The target is a bacterial ParE-like toxin domain-containing protein.

Target sequence: MKHFTSPEFWKLYRTLPHSVKDLADKNFSLLKNNPRHPSLHMKKAGRYWSVRVGLHYRAVAVEVLSGLLWFWIGSHEDYNKLMG

Starting nanobody, numbered sequentially along the chain: QVQLQESGGGLVMTGGSLRLSCAVSGRTSTIRRVAWFRQAPGKEREFVSGMSWDGADTYSADSVKDRFTISRDKTKNTVYLQMNSLKPEDTAVYYCAAVPLNLKSLQYYPELYDYWGQGTQVTVSS

Structure prediction before any mutation:
């Protein structure tokens, strides 16, 4: 499965604390190598997928023809508003 | 699950007005946002105007914000695009789209929308 990131994902990423950026980078490495790794807590809702980034953050992707497009990352509170 | 069908397109003169309709049926309780996109020949599909399903907010692209108004009739499950002061550059196929996400700043990205109509042609002549 291929993974893509949007420019909007990177805009949101740049606003994150440094420690959360490090966790996001680690989790995207895990995602590419073992997408079922339990620490990801990967969830599916319709065409949308999410993974945990530490205790308080999540990243979200949408299914596209050739894989997953990661378009969003943010706090759990903002995730609830997005999905809500 | 959700079906969208546009109507109301046609030929209109520069400066004229047209109202597009989008009939929404199926599991409409899952919808969070609805939008109009358009695609001119040889161009990418672009965002025109969108709104939350509950009607709390609307947003329109800068090129149309003073001329086009999106609205919804909750009793008929119908979304409208009122287009005034039409210009030849508004000529396009217009699509309505719906998504089960609250896409604030992301609402202008067509790849995020789950449900699409077949489109209706709008042609603005000089």

All structures and effects on binding described here are computer predictions, not measurements.

Round 1 makes L112D in the nanobody's CDR3, which is predicted to weaken binding greatly. In the starting design, L112 rests against target V62 and F71 while its backbone hydrogen-bonds to target Y48. The variant cannot be placed reliably on the target, probably because a short, charged side chain is a poor match for that hydrophobic patch. The starting design remains the current lead.

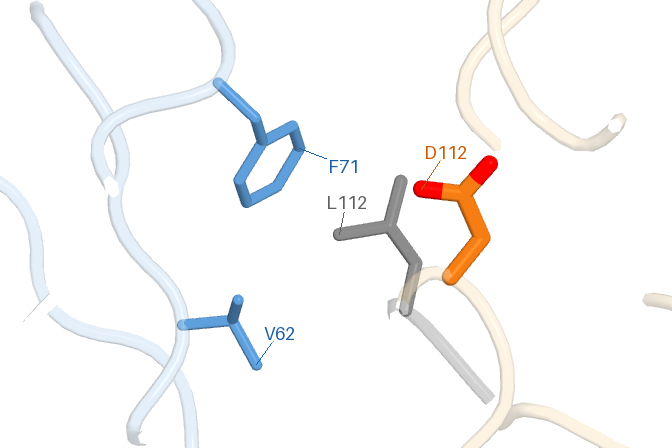
L112D laid onto the earlier design's pose, with the old side chain in gray, the new one in orange and target V62 and F71 in blue. The close-ups each come from a single predicted structure, whose polar contacts are dashed; the discussion ignores those that don't recur across predictions.

Round 2 tries Y109F in CDR3, and predicted binding is essentially unchanged. The tyrosine both lies against target E8 and hydrogen-bonds to it. Phenylalanine keeps the packing but has no hydroxyl for the bond, which suggests that this bond adds little. The mutation is not kept.

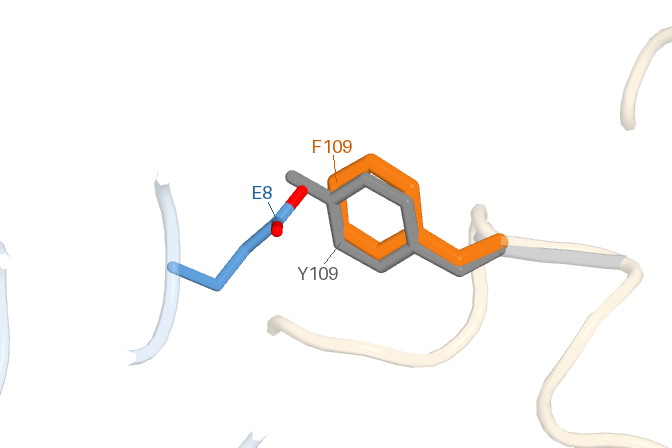
Y109F beside target E8.

In round 3, the CDR3 mutation V99S is predicted to strengthen binding greatly. Valine and serine both only graze target Y48, so direct contact does not explain the gain. Elsewhere, binder S105 gains a hydrogen bond to target E8, and binder E111 comes to rest on target V64. A smaller, polar residue at 99 may let the loop settle differently. The V99S variant becomes the current lead.

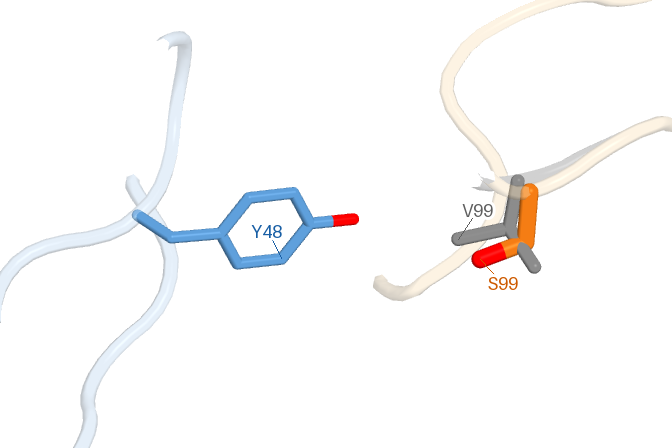
V99S with target Y48.

Round 4 combines S99G, Y108L and L112S, all in CDR3, and is predicted to weaken binding severely. In the current lead, S99 brushes target Y48, Y108 has no lasting contact, and L112 covers target V62 and F71. No dependable binding mode emerges for the variant. Losing the leucine at 112 is a plausible cause, in line with round 1, but the other two mutations may contribute. None is carried forward.

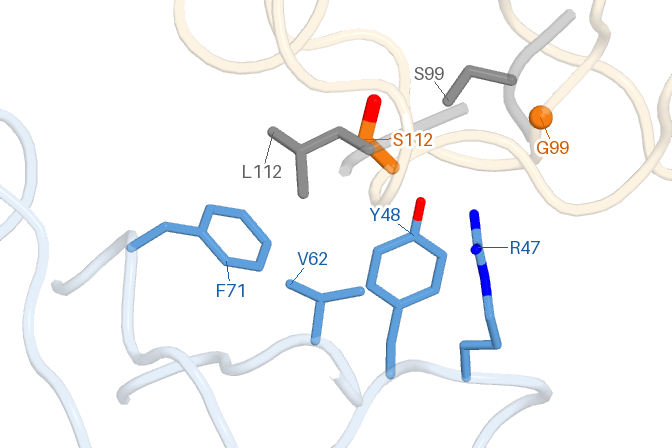
L112S and S99G with target R47, Y48, V62 and F71.

Round 5 brings L101I, Y109H and L112E into CDR3, a set predicted to weaken binding sharply. Beforehand, binder L101 nestles among target Y48, F71 and M83, and binder Y109 leans on target E8. The variant's placement is too uncertain to show what becomes of these contacts. Glutamate at 112 again offers a charge to a hydrophobic surface, and isoleucine's branch near the backbone may fit poorly at 101, though the effects cannot be separated. The current lead stands.

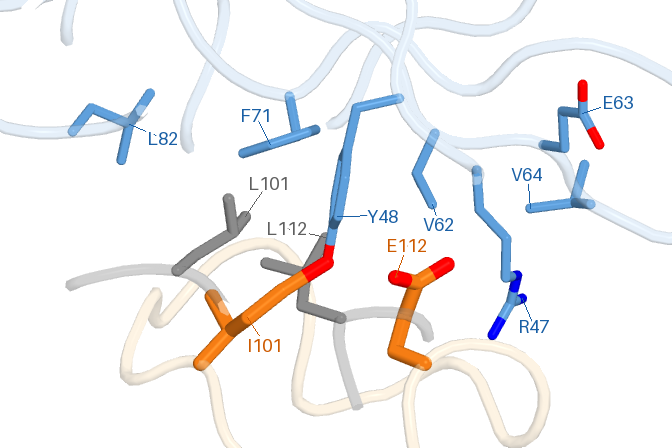
L112E and L101I amid target residues including Y48, V62, F71 and L82.

Round 6 tests Y109R, which is predicted to strengthen binding. Where the tyrosine of the current lead only packs against target E8, arginine forms a salt bridge with this helix residue. Binder Y108 also gains a hydrogen bond to E8, while binder S105 loses its own. Since tyrosine and phenylalanine perform alike at 109, the likely advantage is a positive charge that can reach the glutamate. Y109R joins V99S in the current lead.

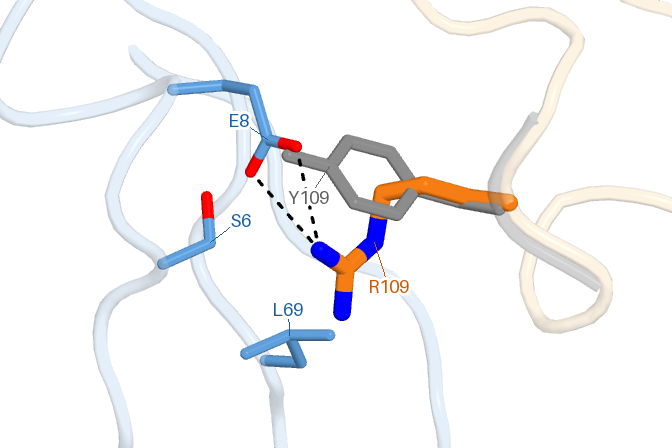
Y109R with target S6, E8 and L69.

In round 7, N102F in CDR3 is predicted to weaken binding by a wide margin. The asparagine hydrogen-bonds to the backbone of target K81 and sits against target L82, with which it also shares a main-chain hydrogen bond. Phenylalanine preserves only the main-chain bond and lies against target G84 instead. This helix end appears to suit a compact polar side chain that can bond to its exposed backbone, as a phenyl ring cannot. N102 stays.

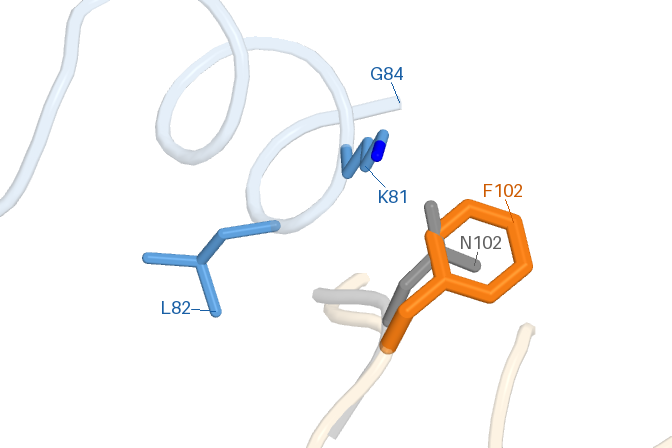
N102F with target K81, L82 and G84.

Round 8 makes R33Y in CDR1 and is predicted to strengthen binding. Neither arginine nor tyrosine touches the target consistently, so the contacts offer no explanation. An indirect effect on how CDR3 sits is one possibility. R33Y is added to the current lead.

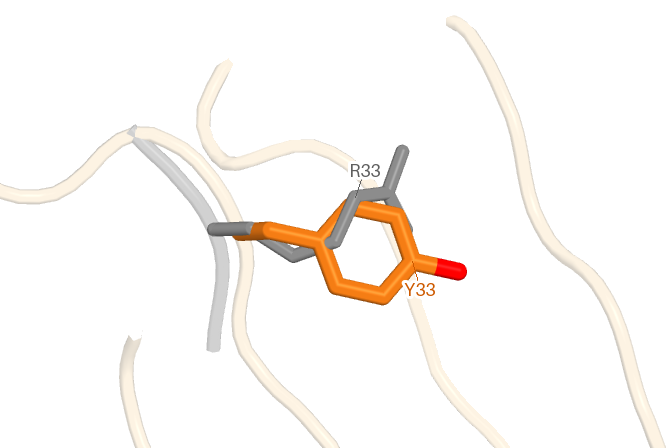
R33Y, with no target residue near enough to draw.

Round 9 introduces L101F, and the prediction is that it greatly weakens binding. By now the leucine is surrounded by target Y48, F71, L82 and M83, whereas the phenylalanine variant finds no well-defined position on the target. Both side chains are hydrophobic, so the trouble is probably size and shape, with a rigid ring too bulky for the space that leucine fills. The current lead keeps L101.

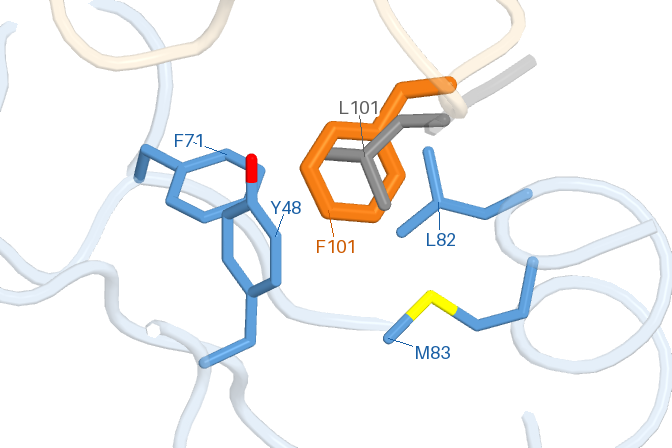
L101F among target Y48, F71, L82 and M83.

Round 10 applies L101Y, R109Y and E111K in CDR3, which together are predicted to weaken binding drastically. In the current lead, L101 fills its hydrophobic site and R109 pairs with target E8, while E111 lies on target V64 and L69 and hydrogen-bonds through its backbone to target R47. The variant yields no trustworthy complex. A ring at 101 echoes round 9, and tyrosine at 109 undoes round 6, so the result says little about E111K itself. All three are dropped.

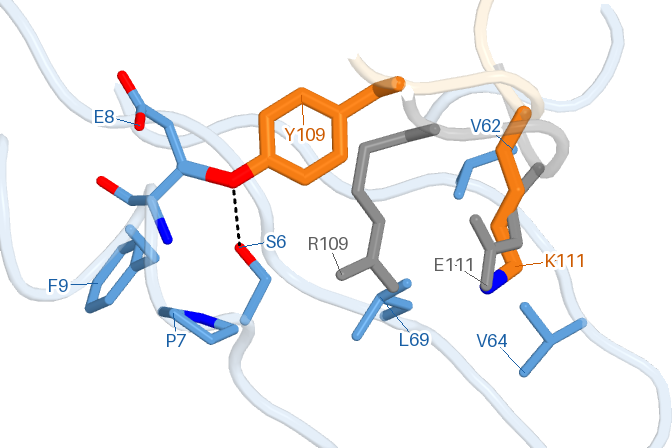
E111K and R109Y with target residues including E8, V62, V64 and L69.

Round 11, S105F in CDR3, leaves predicted binding about where it was. The serine has had no stable target contact since round 6, and phenylalanine makes none either. There seems to be room for a large side chain here, but nothing for the ring to grip. The mutation is not adopted.

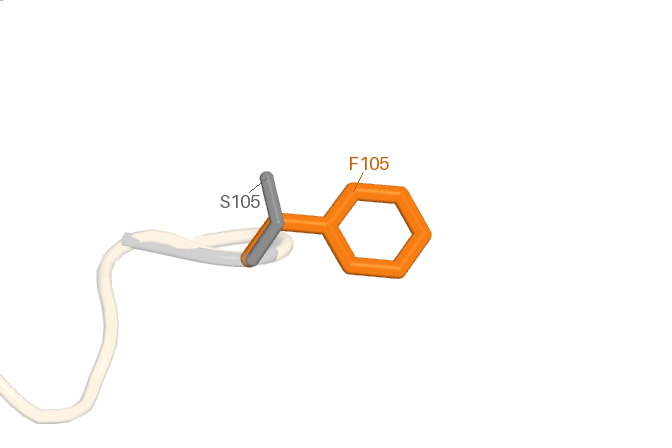
S105F, with no target residue within drawing range.

In round 12, the CDR3 mutations S99V, L106K and Y113G are predicted to weaken binding greatly. Binder L106 packs against target E8 and F71, but lysine loses F71 and only skims E8. Residue 99 still grazes target Y48, and glycine at 113 replaces the tyrosine's faint contacts with a backbone hydrogen bond to target R47. Binder Y108 also lets go of E8, and binder D114 stops packing against R47. Lost hydrophobic contact at 106 may matter, but the set also reverses the favorable V99S, so no single cause can be assigned. The current lead is retained.

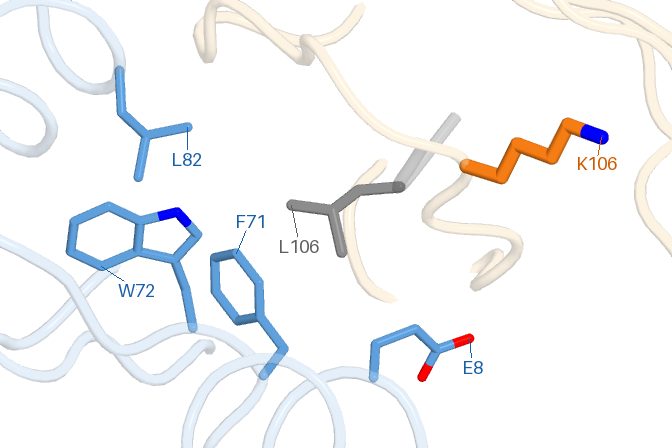
L106K with target E8, F71, W72 and L82.

Round 13 makes T58S in CDR2, with no appreciable effect on predicted binding. The mutation removes a methyl group at a position where neither residue engages the target, and it is not kept.

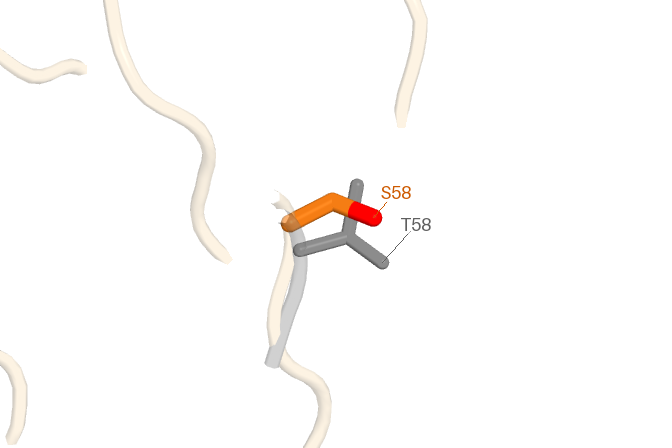
T58S, with no target residue close enough to show.

Round 14 tries A56R, also in CDR2, and predicted binding holds level. Alanine has no regular partner on the target, and arginine finds none despite its length and charge. The current lead stays as it is.

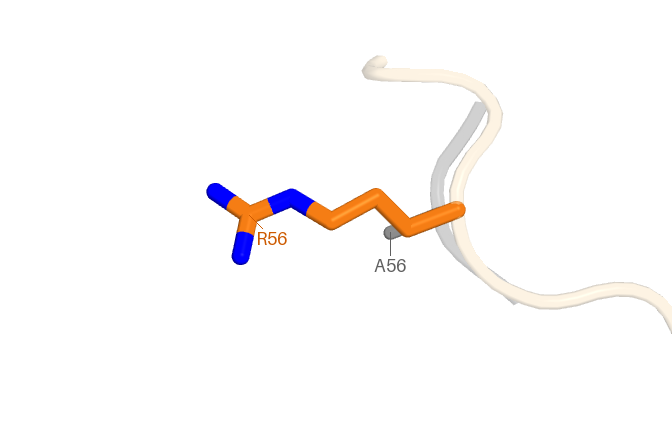
A56R, with the target too distant to draw.

Round 15 changes CDR3 with L106R, Y108N and R109N, a combination predicted to weaken binding severely. All three original residues contact target E8. Arginine at 106 gives up packing on E8 and F71 and lands near target K11, where the like charges may repel. Asparagine at 108 loses the hydrogen bond and packing with E8, and asparagine at 109 trades the salt bridge for contact with target L69. Binder L101, E111 and D114 each lose some packing too. The damage seems to spread along the loop, though no one mutation is isolated. The set is discarded.

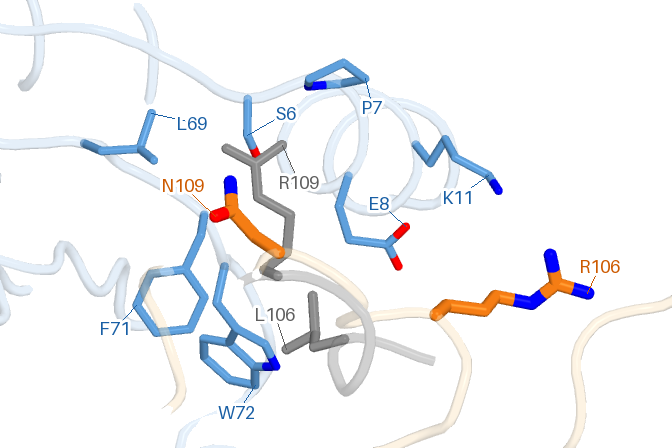
R109N and L106R with target residues including E8, K11, L69 and F71.

In round 16, G55E in CDR2 is predicted to leave binding much the same. Neither glycine nor glutamate holds a contact with the target, consistent with this loop lying outside the interface. The mutation is not carried forward.

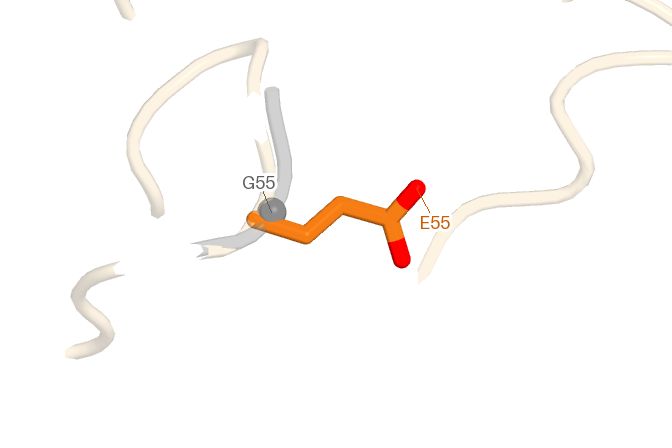
G55E, with no target residue near enough to appear.

Round 17 tests Y113D in CDR3, which is predicted to weaken binding greatly. The tyrosine makes only glancing contact with target R47 and Y48, yet the aspartate variant has no reliable bound arrangement. Such light contacts do not account for the loss. The ring may support the loop's shape, or a negative charge may be unwelcome between binder E111 and D114. Y113 remains.

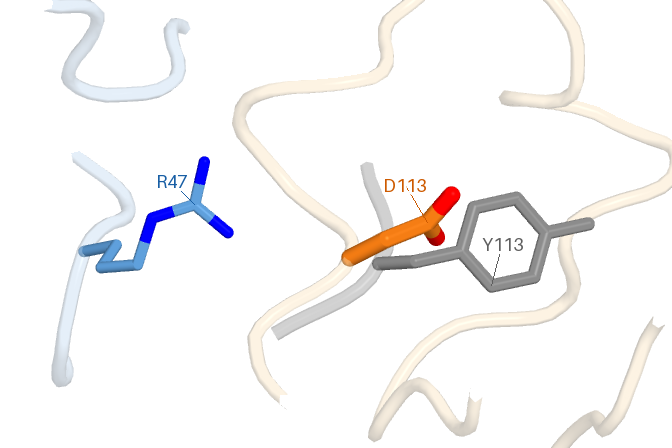
Y113D laid onto the earlier design's pose, with target R47.

Round 18 combines A56R in CDR2 with S105K and Y108H in CDR3, and is predicted to strengthen binding. Arginine at 56 still makes no lasting contact. Lysine at 105 just reaches target E8, which the serine does not, and histidine at 108 keeps the tyrosine's hydrogen bond and packing with E8. Because A56R alone is neutral in round 14, the CDR3 pair is the likelier source, perhaps through added positive charge near the glutamate, but neither is tested alone. All three enter the current lead.

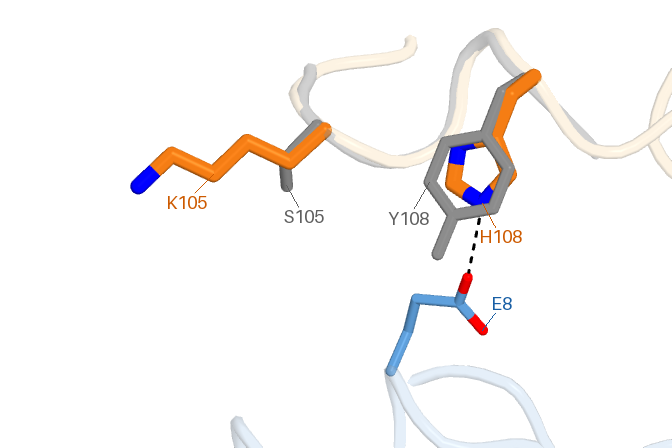
Y108H and S105K beside target E8.

The best design overall is the one from round 18. It carries R33Y, A56R, V99S, S105K, Y108H and Y109R, has a confidently modelled interface, and is predicted to bind far more strongly than the starting nanobody.

Final sequence: QVQLQESGGGLVMTGGSLRLSCAVSGRTSTIRYVAWFRQAPGKEREFVSGMSWDGRDTYSADSVKDRFTISRDKTKNTVYLQMNSLKPEDTAVYYCAASPLNLKKLQHRPELYDYWGQGTQVTVSS

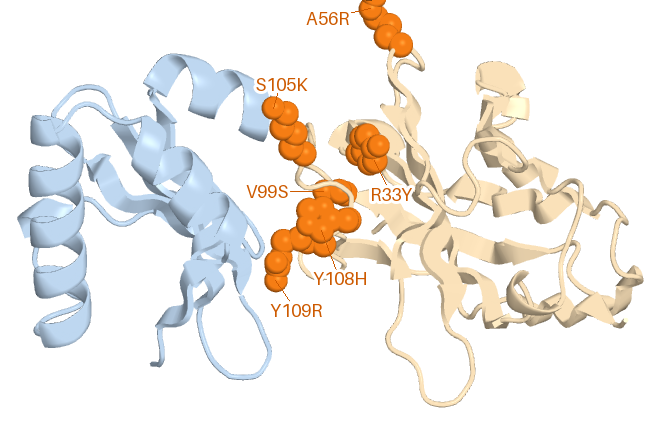
The whole final complex, with the target in pale blue, the binder in pale orange and side chains that differ from the start as orange spheres.

Against this target, the predictions favor an interface carried by CDR3 and centered on leucines. Binder L101 fits among target Y48, F71, L82 and M83, binder L112 covers target V62 and F71, and binder L106 lies across target E8 and F71. Around this core, they favor a small hydrogen-bonding side chain at binder 102 for the backbone of target K81, and, facing target E8, arginine at 109 with a hydrogen-bonding ring at 108. The modelled complex also has binder P100 against target Y48, binder E111 on target V64 and L69, and binder D114 forming a salt bridge with target R47 and a hydrogen bond with Y48, although none of these is varied alone. Serine at 99 and tyrosines at 33 and 113 are preferred despite little or no direct contact, while single CDR2 mutations make little difference.

The predictions argue against aspartate at binder 112 or 113 and a bulky ring at 101 or 102. With less certainty, since the evidence comes from combined mutations, they also disfavor other polar residues at 112, a positive charge at 106, and short side chains at 108 and 109 that leave target E8 without its partners.